# Notebook: a 79-residue minibinder against antibiotic biosynthesis monooxygenase

Target, antibiotic biosynthesis monooxygenase (possibly one domain of it): MSQYIAMNRFLVIPENEEAFQKRWLDREVLLKTVPGFVSFQFLKGPEKEGARLYASHTVWDSYDAFVAWTQSEQFRQAHAGAGQGRALTAGPPVFEGFSVLQNVTV

Starting binder sequence: SRERIREALREMLEELKRRAEEEGLSDLEVYDIVLDLAKKIGDEEILYEFGSVYAEVLGVDPDAVQEQMFIVVDIAQRQ

Computed backbone of the complex, before any changes:
């Protein structure tokens, strides 16, 4: 099976960026205990049309491993962090999944 | 209207929370029910409001909830 990359994209207006970064970076990362997890990166992108793009980039051994994770207790537990008020994003997140066709590393 | 939709969603989710407490359901069991309901929401803007109101009612991370709901719904739509 090919590796699978899960990307979630967020748009954040400048006034919310500091809080958004802190909320994400302060999360407890439980992914290391999940079968098939390969790597995680939280990405700061360009600003466009008054909002900055952020993305989570998660690599899985397979699509099946990713789906199993979404059904796991680790997945559900990740939402339980204390939070108040509305989301800091400027609208719905955009999820995109990719099957890896080529992987070149050092 | 969006405000009417949010009010209706809040009433439903607060009732779900009350019923869950009466039945002794854990927060994770409640979230499973909520995720199943999210899969039935076809309108992306309503889904976004649903996740927002859930996070407010349950006092949880709204950004995490939104990320997870949109993932789960996407998987359900592809199956």
């Amino acid at each position: 099976m090919s590796q699978y990359i899960a990307m979630n994209r967020f748009l954040v207006i400048p006034e919310n960026e500091e809080a958004f970064q802190k909320r994400w970076l302060d999360r407890e990362v439980l992914l290391k205990t999940v079968p098939g997890f390969v790597s995680f990166q939280f990405l700061k992108g360009p600003e466009k049309e008054g909002a900055r793009l952020y993305a989570s980039h998660t690599v899985w051994d397979s699509y099946d491993a990713f789906v199993a994770w979404t059904q796991s207790e680790q997945f559900r537990q990740a939402h339980a962090g204390a939070g108040q008020g509305r989301a800091l994003t400027a609208g719905p997140p955009v999820f995109e999944g990719f099957s890896v066709l080529q992987n070149v590393t050092v | 209207s969006r405000e009417r939709i949010r009010e209706a969603l809040r009433e439903m989710l607060e009732e779900l929370k009350r019923r869950a407490e009466e039945e002794g359901l854990s927060d994770l069991e409640v979230y499973d029910i909520v995720l199943d309901l999210a899969k039935k929401i076809g309108d992306e803007e309503i889904l976004y409001e649903f996740g927002s109101v859930y996070a407010e009612v349950l006092g949880v991370d709204p950004d995490a909830v939104q990320e997870q709901m949109f993932i789960v719904v996407d998987i359900a739509q592809r199956q």

All complex structures here were computer predictions, and binding effects were judged from those models and how their interfaces scored; nothing was measured.

Trial 1. The substitution was Phe70→Ser, in helix 4 of the binder. Predicted affinity was lower, so the parent sequence stayed as it was. Phe70 had packed against Pro92 and Pro93 in a target loop. Ser70 made only slight contact with Asn8, Pro93 and Phe95. Elsewhere, the binder's Tyr54 lost its hydrogen bond to target His79. The likely reason is size: serine is too small and polar to replace an aromatic ring against two prolines.

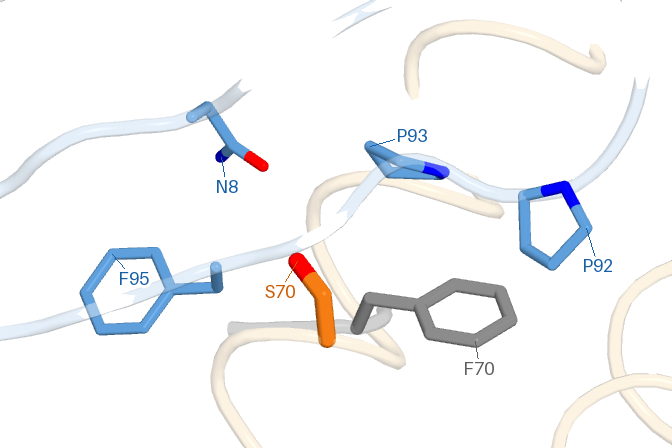
Phe70→Ser, with the old side chain in gray, the new one in orange and target residues Asn8, Pro92, Pro93 and Phe95 in blue. Each close-up shows one of several predicted models, with close polar atoms joined by dashes; the discussion ignores those that don't recur across predictions.

Trial 2. Glu56→Leu was made in helix 3 of the binder. Predicted affinity was about the same, and the substitution was not carried forward. Glu56 had only grazed Gly85 and Arg86 of a target loop, and Leu56 had no lasting contact with the target at all. With so little interaction there to begin with, there was probably little to lose.

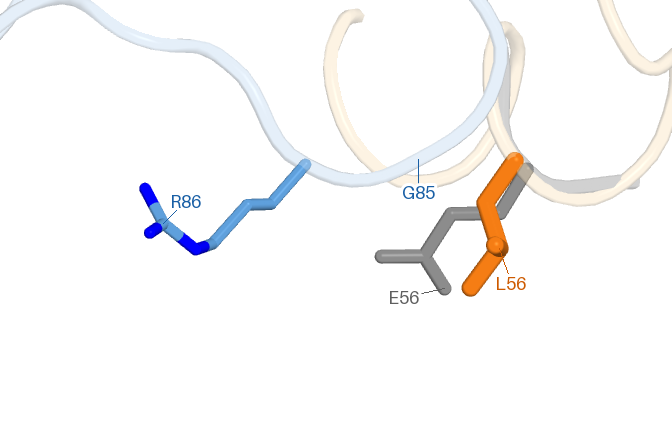
Glu56→Leu, shown with target residues Gly85 and Arg86.

Trial 3. Tyr48→Met, also in helix 3, came next. It gave a lower predicted affinity than the parent sequence, which was retained. The side chain of Tyr48 had hydrogen-bonded to the backbone of target Thr89 while packing on Gly91 and Pro92. Met48 kept the packing but not the hydrogen bond, which methionine is poorly suited to make. That missing bond is the probable cause, although the binder's Asp61 also shifted, gaining a salt bridge with Arg23 and losing a backbone hydrogen bond with His79.

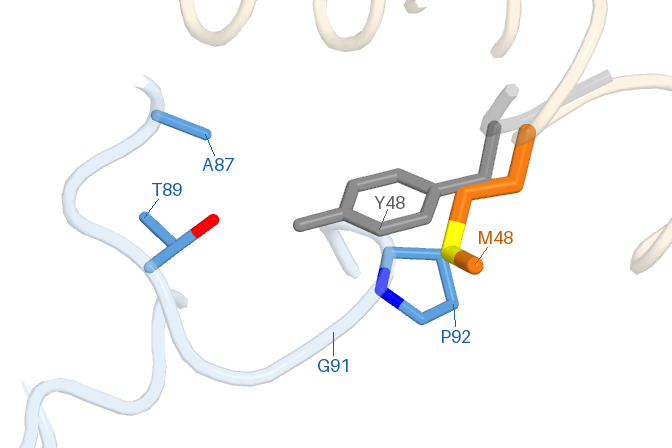
Tyr48→Met, shown with target residues Ala87, Thr89, Gly91 and Pro92.

Trial 4. In helix 4, the substitution was Ile75→Glu. Predicted affinity was lower, and Ile75 remained in the parent sequence. Ile75 had packed on Phe66 and Thr70 of a target helix. Glu75 still packed on Phe66, added contact with Tyr63 and formed a hydrogen bond to it, but lost Thr70. Asp61 also lost its backbone hydrogen bonds with His79 and Gly81. The new bond evidently did not compensate, perhaps because a charged side chain is costly to bury beside phenylalanine.

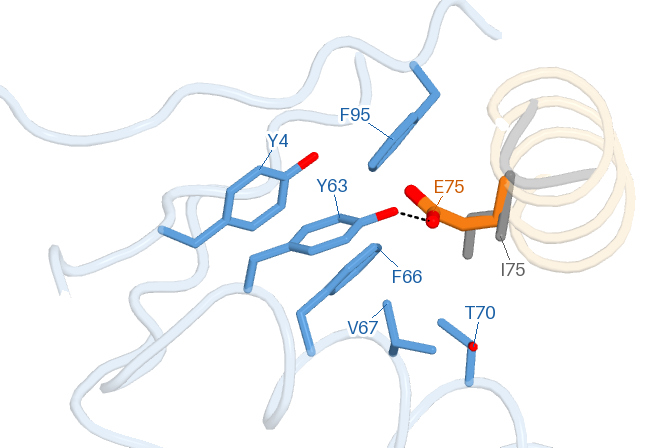
Ile75→Glu, shown with target residues Tyr4, Tyr63, Phe66, Val67, Thr70 and Phe95.

Trial 5. Ala64→Val enlarged a small side chain in helix 4. Predicted affinity was essentially unchanged, so alanine stayed in the parent sequence. Ala64 had packed on His79 alone, whereas Val64 also reached Arg27 and Ala78. Against that, Tyr54 lost both its packing and its hydrogen bond with His79, and Asp61 lost a backbone hydrogen bond with Gly81. The gains and losses may roughly have cancelled.

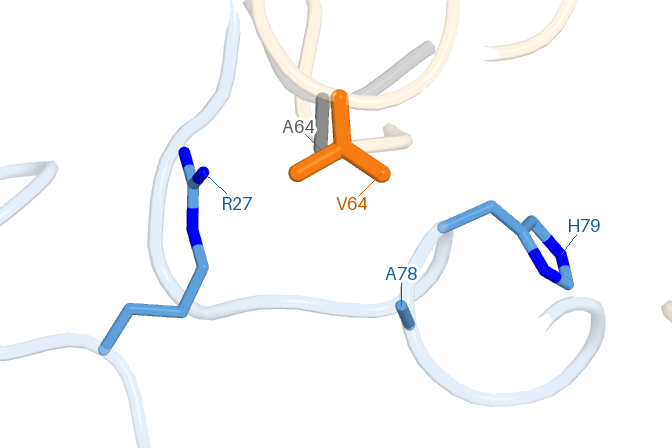
Ala64→Val, shown with target residues Arg27, Ala78 and His79.

Trial 6. Two substitutions were made together: Leu35→Arg/Ala64→Phe, in helices 2 and 4. Predicted affinity was higher, and the pair entered the parent sequence. Leu35 had no lasting target contact; Arg35 sat near Arg76, a like charge that offers no obvious benefit. Phe64 packed on Arg27, Ala78, His79 and Ala82, where Ala64 had met only His79. The broader aromatic contact is a plausible source of the gain, but the two substitutions were not separated, so neither can be given the credit.

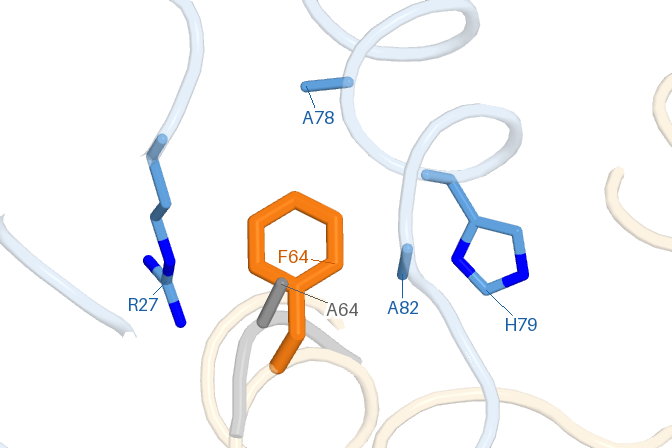
Ala64→Phe, shown with target residues Arg27, Ala78, His79 and Ala82.

Trial 7. Leu28→Tyr/Tyr48→Thr changed helices 2 and 3 at once. Predicted affinity was much lower, and the parent sequence was kept. Before the change, Leu28 had packed on Arg76 and Ala80, and Tyr48 on Gly91 and Pro92. The model could not place the new side chains reliably, so their contacts cannot be read. Threonine does lack the aromatic ring of Tyr48, but the trial does not show which substitution did the damage.

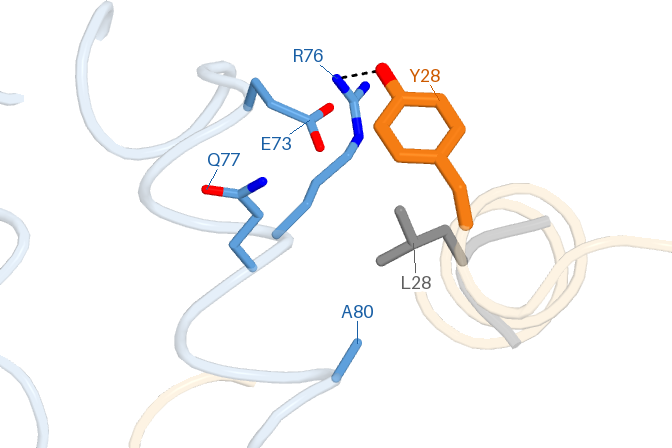
Leu28→Tyr, shown with target residues Glu73, Arg76, Gln77 and Ala80.

Trial 8. Gln66→Arg was tried in helix 4. The result was a much lower predicted affinity, and glutamine stayed. Gln66 had packed on target Pro93; Arg66 touched Pro93, Ala87 and Thr89 only lightly. Arginine is longer than glutamine and carries a positive charge, and the site may not accommodate it well.

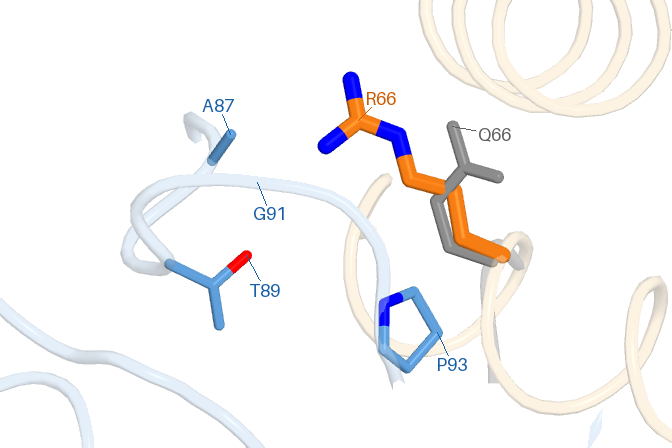
Gln66→Arg, shown with target residues Ala87, Thr89, Gly91 and Pro93.

Trial 9. Tyr31→His/Ile71→Tyr joined a substitution in helix 2 to one in helix 4. Predicted affinity fell far below that of the parent sequence, which was left unchanged. In the parent, Tyr31 packed on Arg76 and His79, while Ile71 packed on Phe66 and Phe95. Neither replacement was placed with confidence, so the model gives no contact-level explanation, and the loss cannot be assigned to one position.

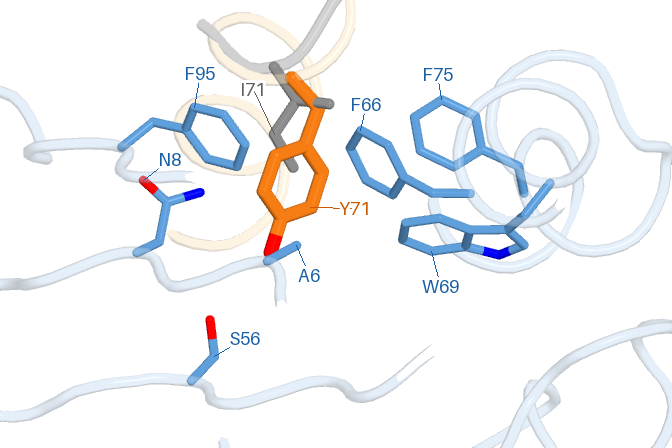
Ile71→Tyr, shown with target residues Ala6, Asn8, Ser56, Phe66, Trp69, Phe75 and Phe95.

Trial 10. Gln66→Trp returned to helix 4. Predicted affinity was much lower, and the parent sequence again kept Gln66. Trp66 retained the packing on Pro93 and added Ala87, yet Tyr54 lost its contacts with His79 and Leu28 its packing on Ala80. More local contact therefore did not mean a better prediction. Tryptophan, like the arginine tried earlier, is larger than glutamine, so limited room is a reasonable inference.

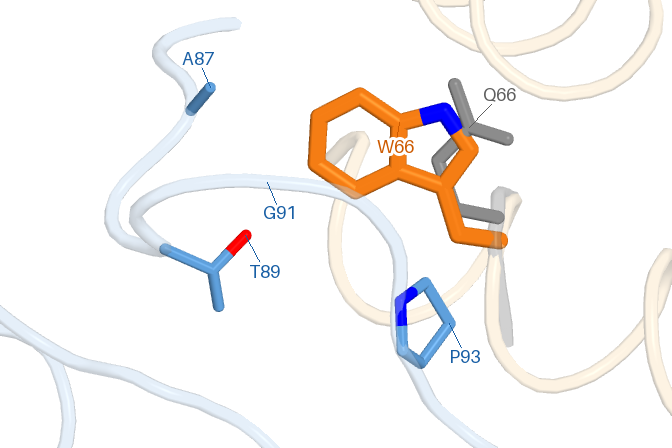
Gln66→Trp, shown with target residues Ala87, Thr89, Gly91 and Pro93.

Trial 11. Gln68→Leu was the next helix 4 substitution. Predicted affinity was much lower, and it was not adopted. The side chain of Gln68 had hydrogen-bonded to the backbone of Phe75 and to His79, while packing on both residues. Leu68 kept the packing but neither hydrogen bond. Leucine has no polar group to make them, which probably explains much of the loss.

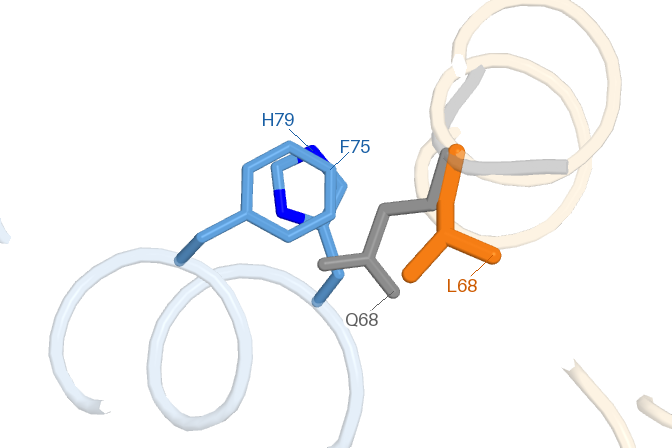
Gln68→Leu, shown with target residues Phe75 and His79.

Trial 12. Asp74→Trp was made near the end of helix 4. It gave a higher predicted affinity and became part of the parent sequence. Both Asp74 and Trp74 packed on Phe95, in a target strand, so the listed contacts do not by themselves account for the gain. A large aromatic side chain may simply suit a phenylalanine neighbor better than a small charged one.

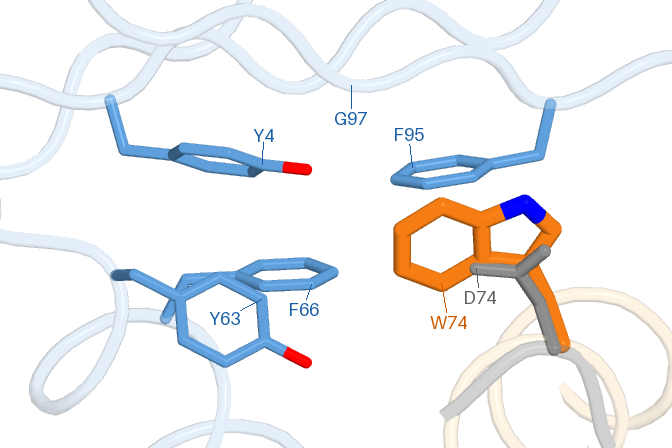
Asp74→Trp, shown with target residues Tyr4, Tyr63, Phe66, Phe95 and Gly97.

Trial 13. Val60→Ala shortened a side chain in the loop before helix 4. Predicted affinity was much lower, and valine was retained. Val60 had made only light contact with Ala82, Gly83 and Gln84; Ala60 touched Gly83 alone. Nearby, the backbone of Gly59 lost a hydrogen bond to Gln84, and Asp61 lost a backbone hydrogen bond with Gly83. These changes seem modest beside the size of the drop, which remains largely unexplained.

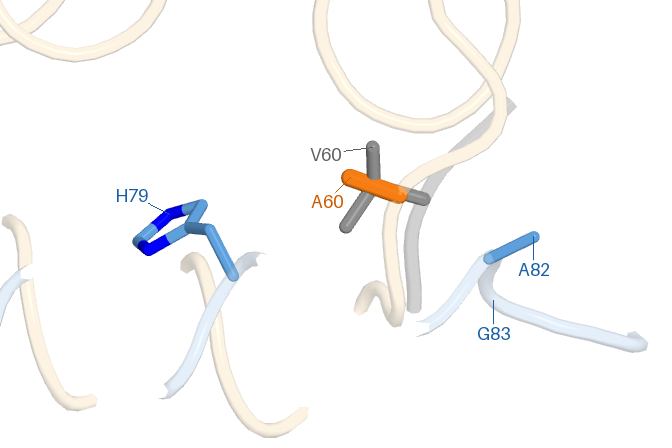
Val60→Ala, shown with target residues His79, Ala82 and Gly83.

Trial 14. Phe64→Tyr added a hydroxyl group to the aromatic ring in helix 4. Predicted affinity was about level with the parent sequence, which kept phenylalanine. Both side chains packed on Arg27, Ala78, His79 and Ala82, and the tyrosine gained no hydrogen bond. The shared aromatic ring probably accounts for the similar result.

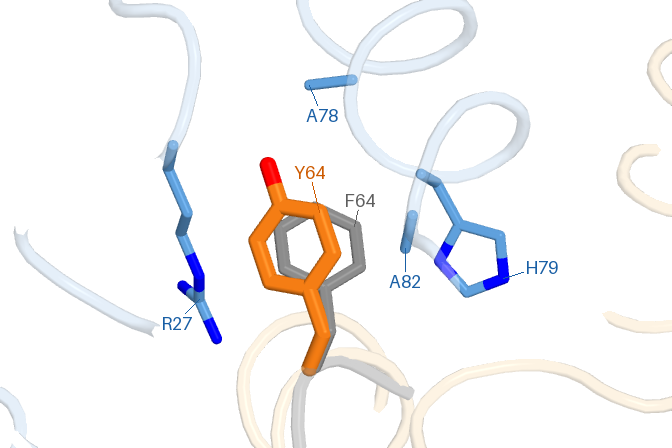
Phe64→Tyr, shown with target residues Arg27, Ala78, His79 and Ala82.

Trial 15. Glu67→Met replaced a charged residue in helix 4. Predicted affinity was higher, and the methionine was carried forward. Glu67 had packed on Phe10 and Trp24 and formed a salt bridge with Arg27. Met67 gave up the salt bridge, kept both aromatic neighbors and added Asn8. A flexible, hydrophobic side chain probably suits the surface of Phe10 and Trp24 better than a charged one, enough to outweigh the lost ion pair.

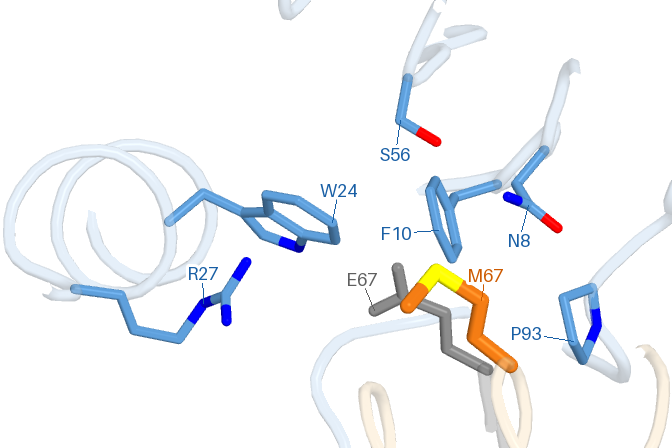
Glu67→Met, shown with target residues Asn8, Phe10, Trp24, Arg27, Ser56 and Pro93.

Trial 16. Gln68→Ser revisited a helix 4 position. Predicted affinity was lower, and Gln68 stayed in the parent sequence. Ser68 still packed on Phe75 and His79, but the hydrogen bonds to the Phe75 backbone and to His79 were gone, as they had been with leucine. Serine is polar, but its side chain is probably too short to replace them.

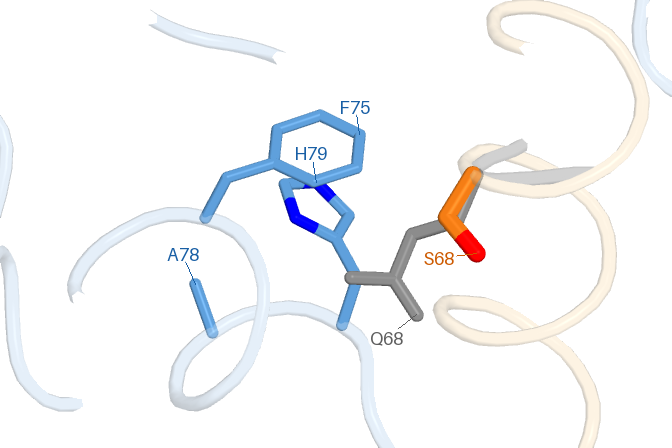
Gln68→Ser, shown with target residues Phe75, Ala78 and His79.

Trial 17. Asp63→Ser was made at the start of helix 4. Predicted affinity was much lower, and aspartate was kept. Asp63 had formed a salt bridge with Arg23, and its side chain had hydrogen-bonded to Thr89 and to the backbone of Leu88 and Thr89. Ser63 packed on Phe10 and Thr89 but made none of those polar contacts. Losing the negative charge opposite Arg23 is a likely part of the cause.

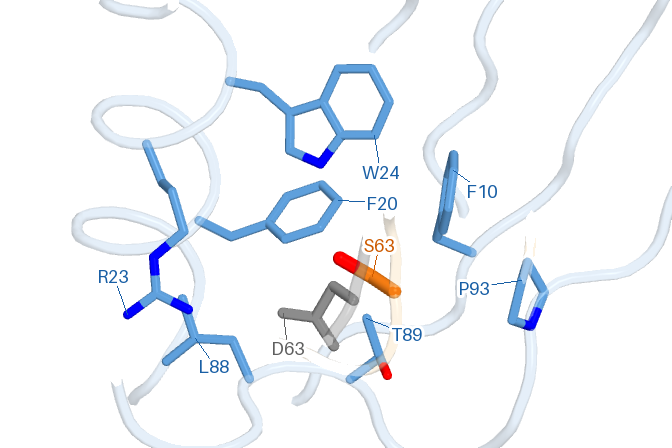
Asp63→Ser, shown with target residues Phe10, Phe20, Arg23, Trp24, Leu88, Thr89 and Pro93.

Trial 18. Val60→Ser returned to the loop before helix 4. Predicted affinity was much the same as the parent's, so valine remained. Val60 had packed on His79; Ser60 only brushed Ala82, Gly83, Gln84 and Gly85. Serine is also small, so size alone cannot explain the steep drop seen with alanine, although the two were tested in different parent sequences.

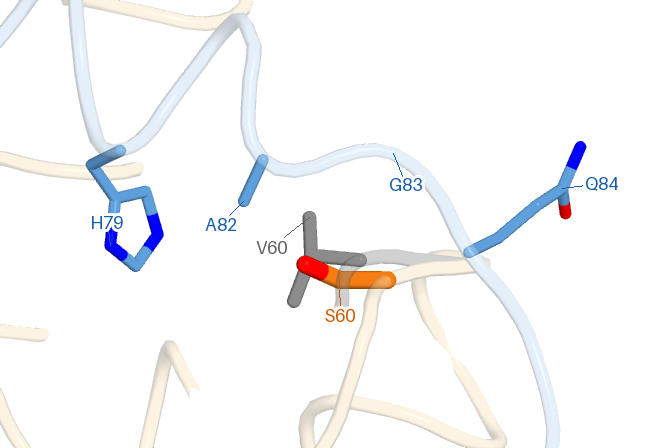
Val60→Ser, shown with target residues His79, Ala82, Gly83 and Gln84.

Trial 19. Leu28→Gln/Tyr31→Glu altered two helix 2 positions. Predicted affinity was lower, and neither substitution was adopted. Leu28 had packed on Arg76 and Gln77; Gln28 touched Arg76 only lightly. Tyr31 had packed on Arg76 and His79, but Glu31 kept only Arg76. The binder's Asp32 also lost its salt bridge with Arg76. Reduced nonpolar and aromatic packing may have contributed, though the pair leaves each residue's share unknown.

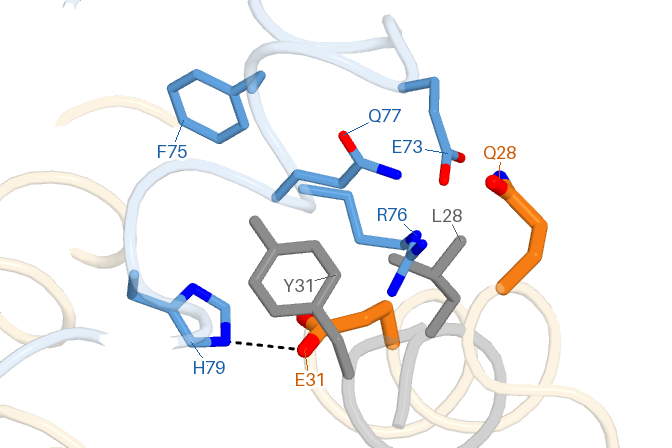
Leu28→Gln/Tyr31→Glu, shown with target residues Glu73, Phe75, Arg76, Gln77 and His79.

The best design was the parent sequence from trial 15, carrying Leu35→Arg, Ala64→Phe, Glu67→Met and Asp74→Trp. Its predicted affinity was much higher than that of the starting binder.

Final binder sequence: SRERIREALREMLEELKRRAEEEGLSDLEVYDIVRDLAKKIGDEEILYEFGSVYAEVLGVDPDFVQMQMFIVVWIAQRQ

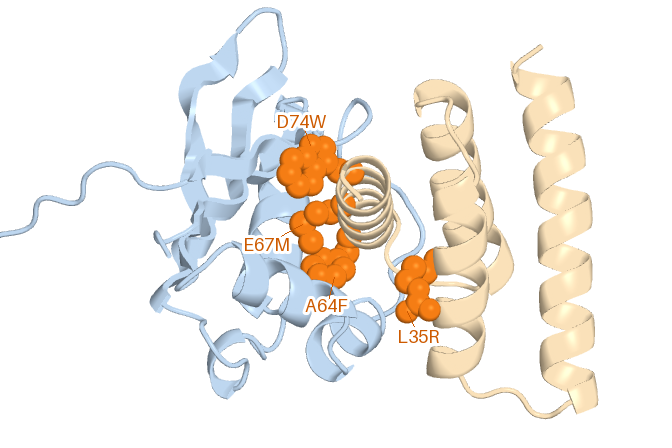
The whole final complex, with the target in pale blue, the binder in pale orange and the side chains that differ from the start as orange spheres.

What this target wants from a binder, as far as the predictions show, is a helix 4 that mixes nonpolar packing with a few well-placed polar contacts. They favor Met67 against Phe10 and Trp24, Phe70 against Pro92 and Pro93, and Ile75 against Phe66; serine at 70 and glutamate at 75 both lowered predicted affinity. Trp74 beside Phe95 was favored over aspartate. At 64, phenylalanine and tyrosine performed alike, but the gain that brought in Phe64 came together with Arg35.

The polar positions were more exacting. Asp63 is favored for its salt bridge with Arg23 and its hydrogen bonds around Leu88 and Thr89. Gln68 is favored for its hydrogen bonds to His79 and the Phe75 backbone, which neither leucine nor serine replaced. In helix 3, Tyr48 is favored over methionine, consistent with its hydrogen bond to the Thr89 backbone.

The predictions advise against larger side chains at Gln66, where arginine and tryptophan both fared badly. They also favor keeping Leu28, Tyr31 and Ile71, with less certainty, because these were changed only in pairs. Position 56 tolerated leucine. Position 60 remains unclear: serine was tolerated, alanine was not, and the contacts do not explain the difference.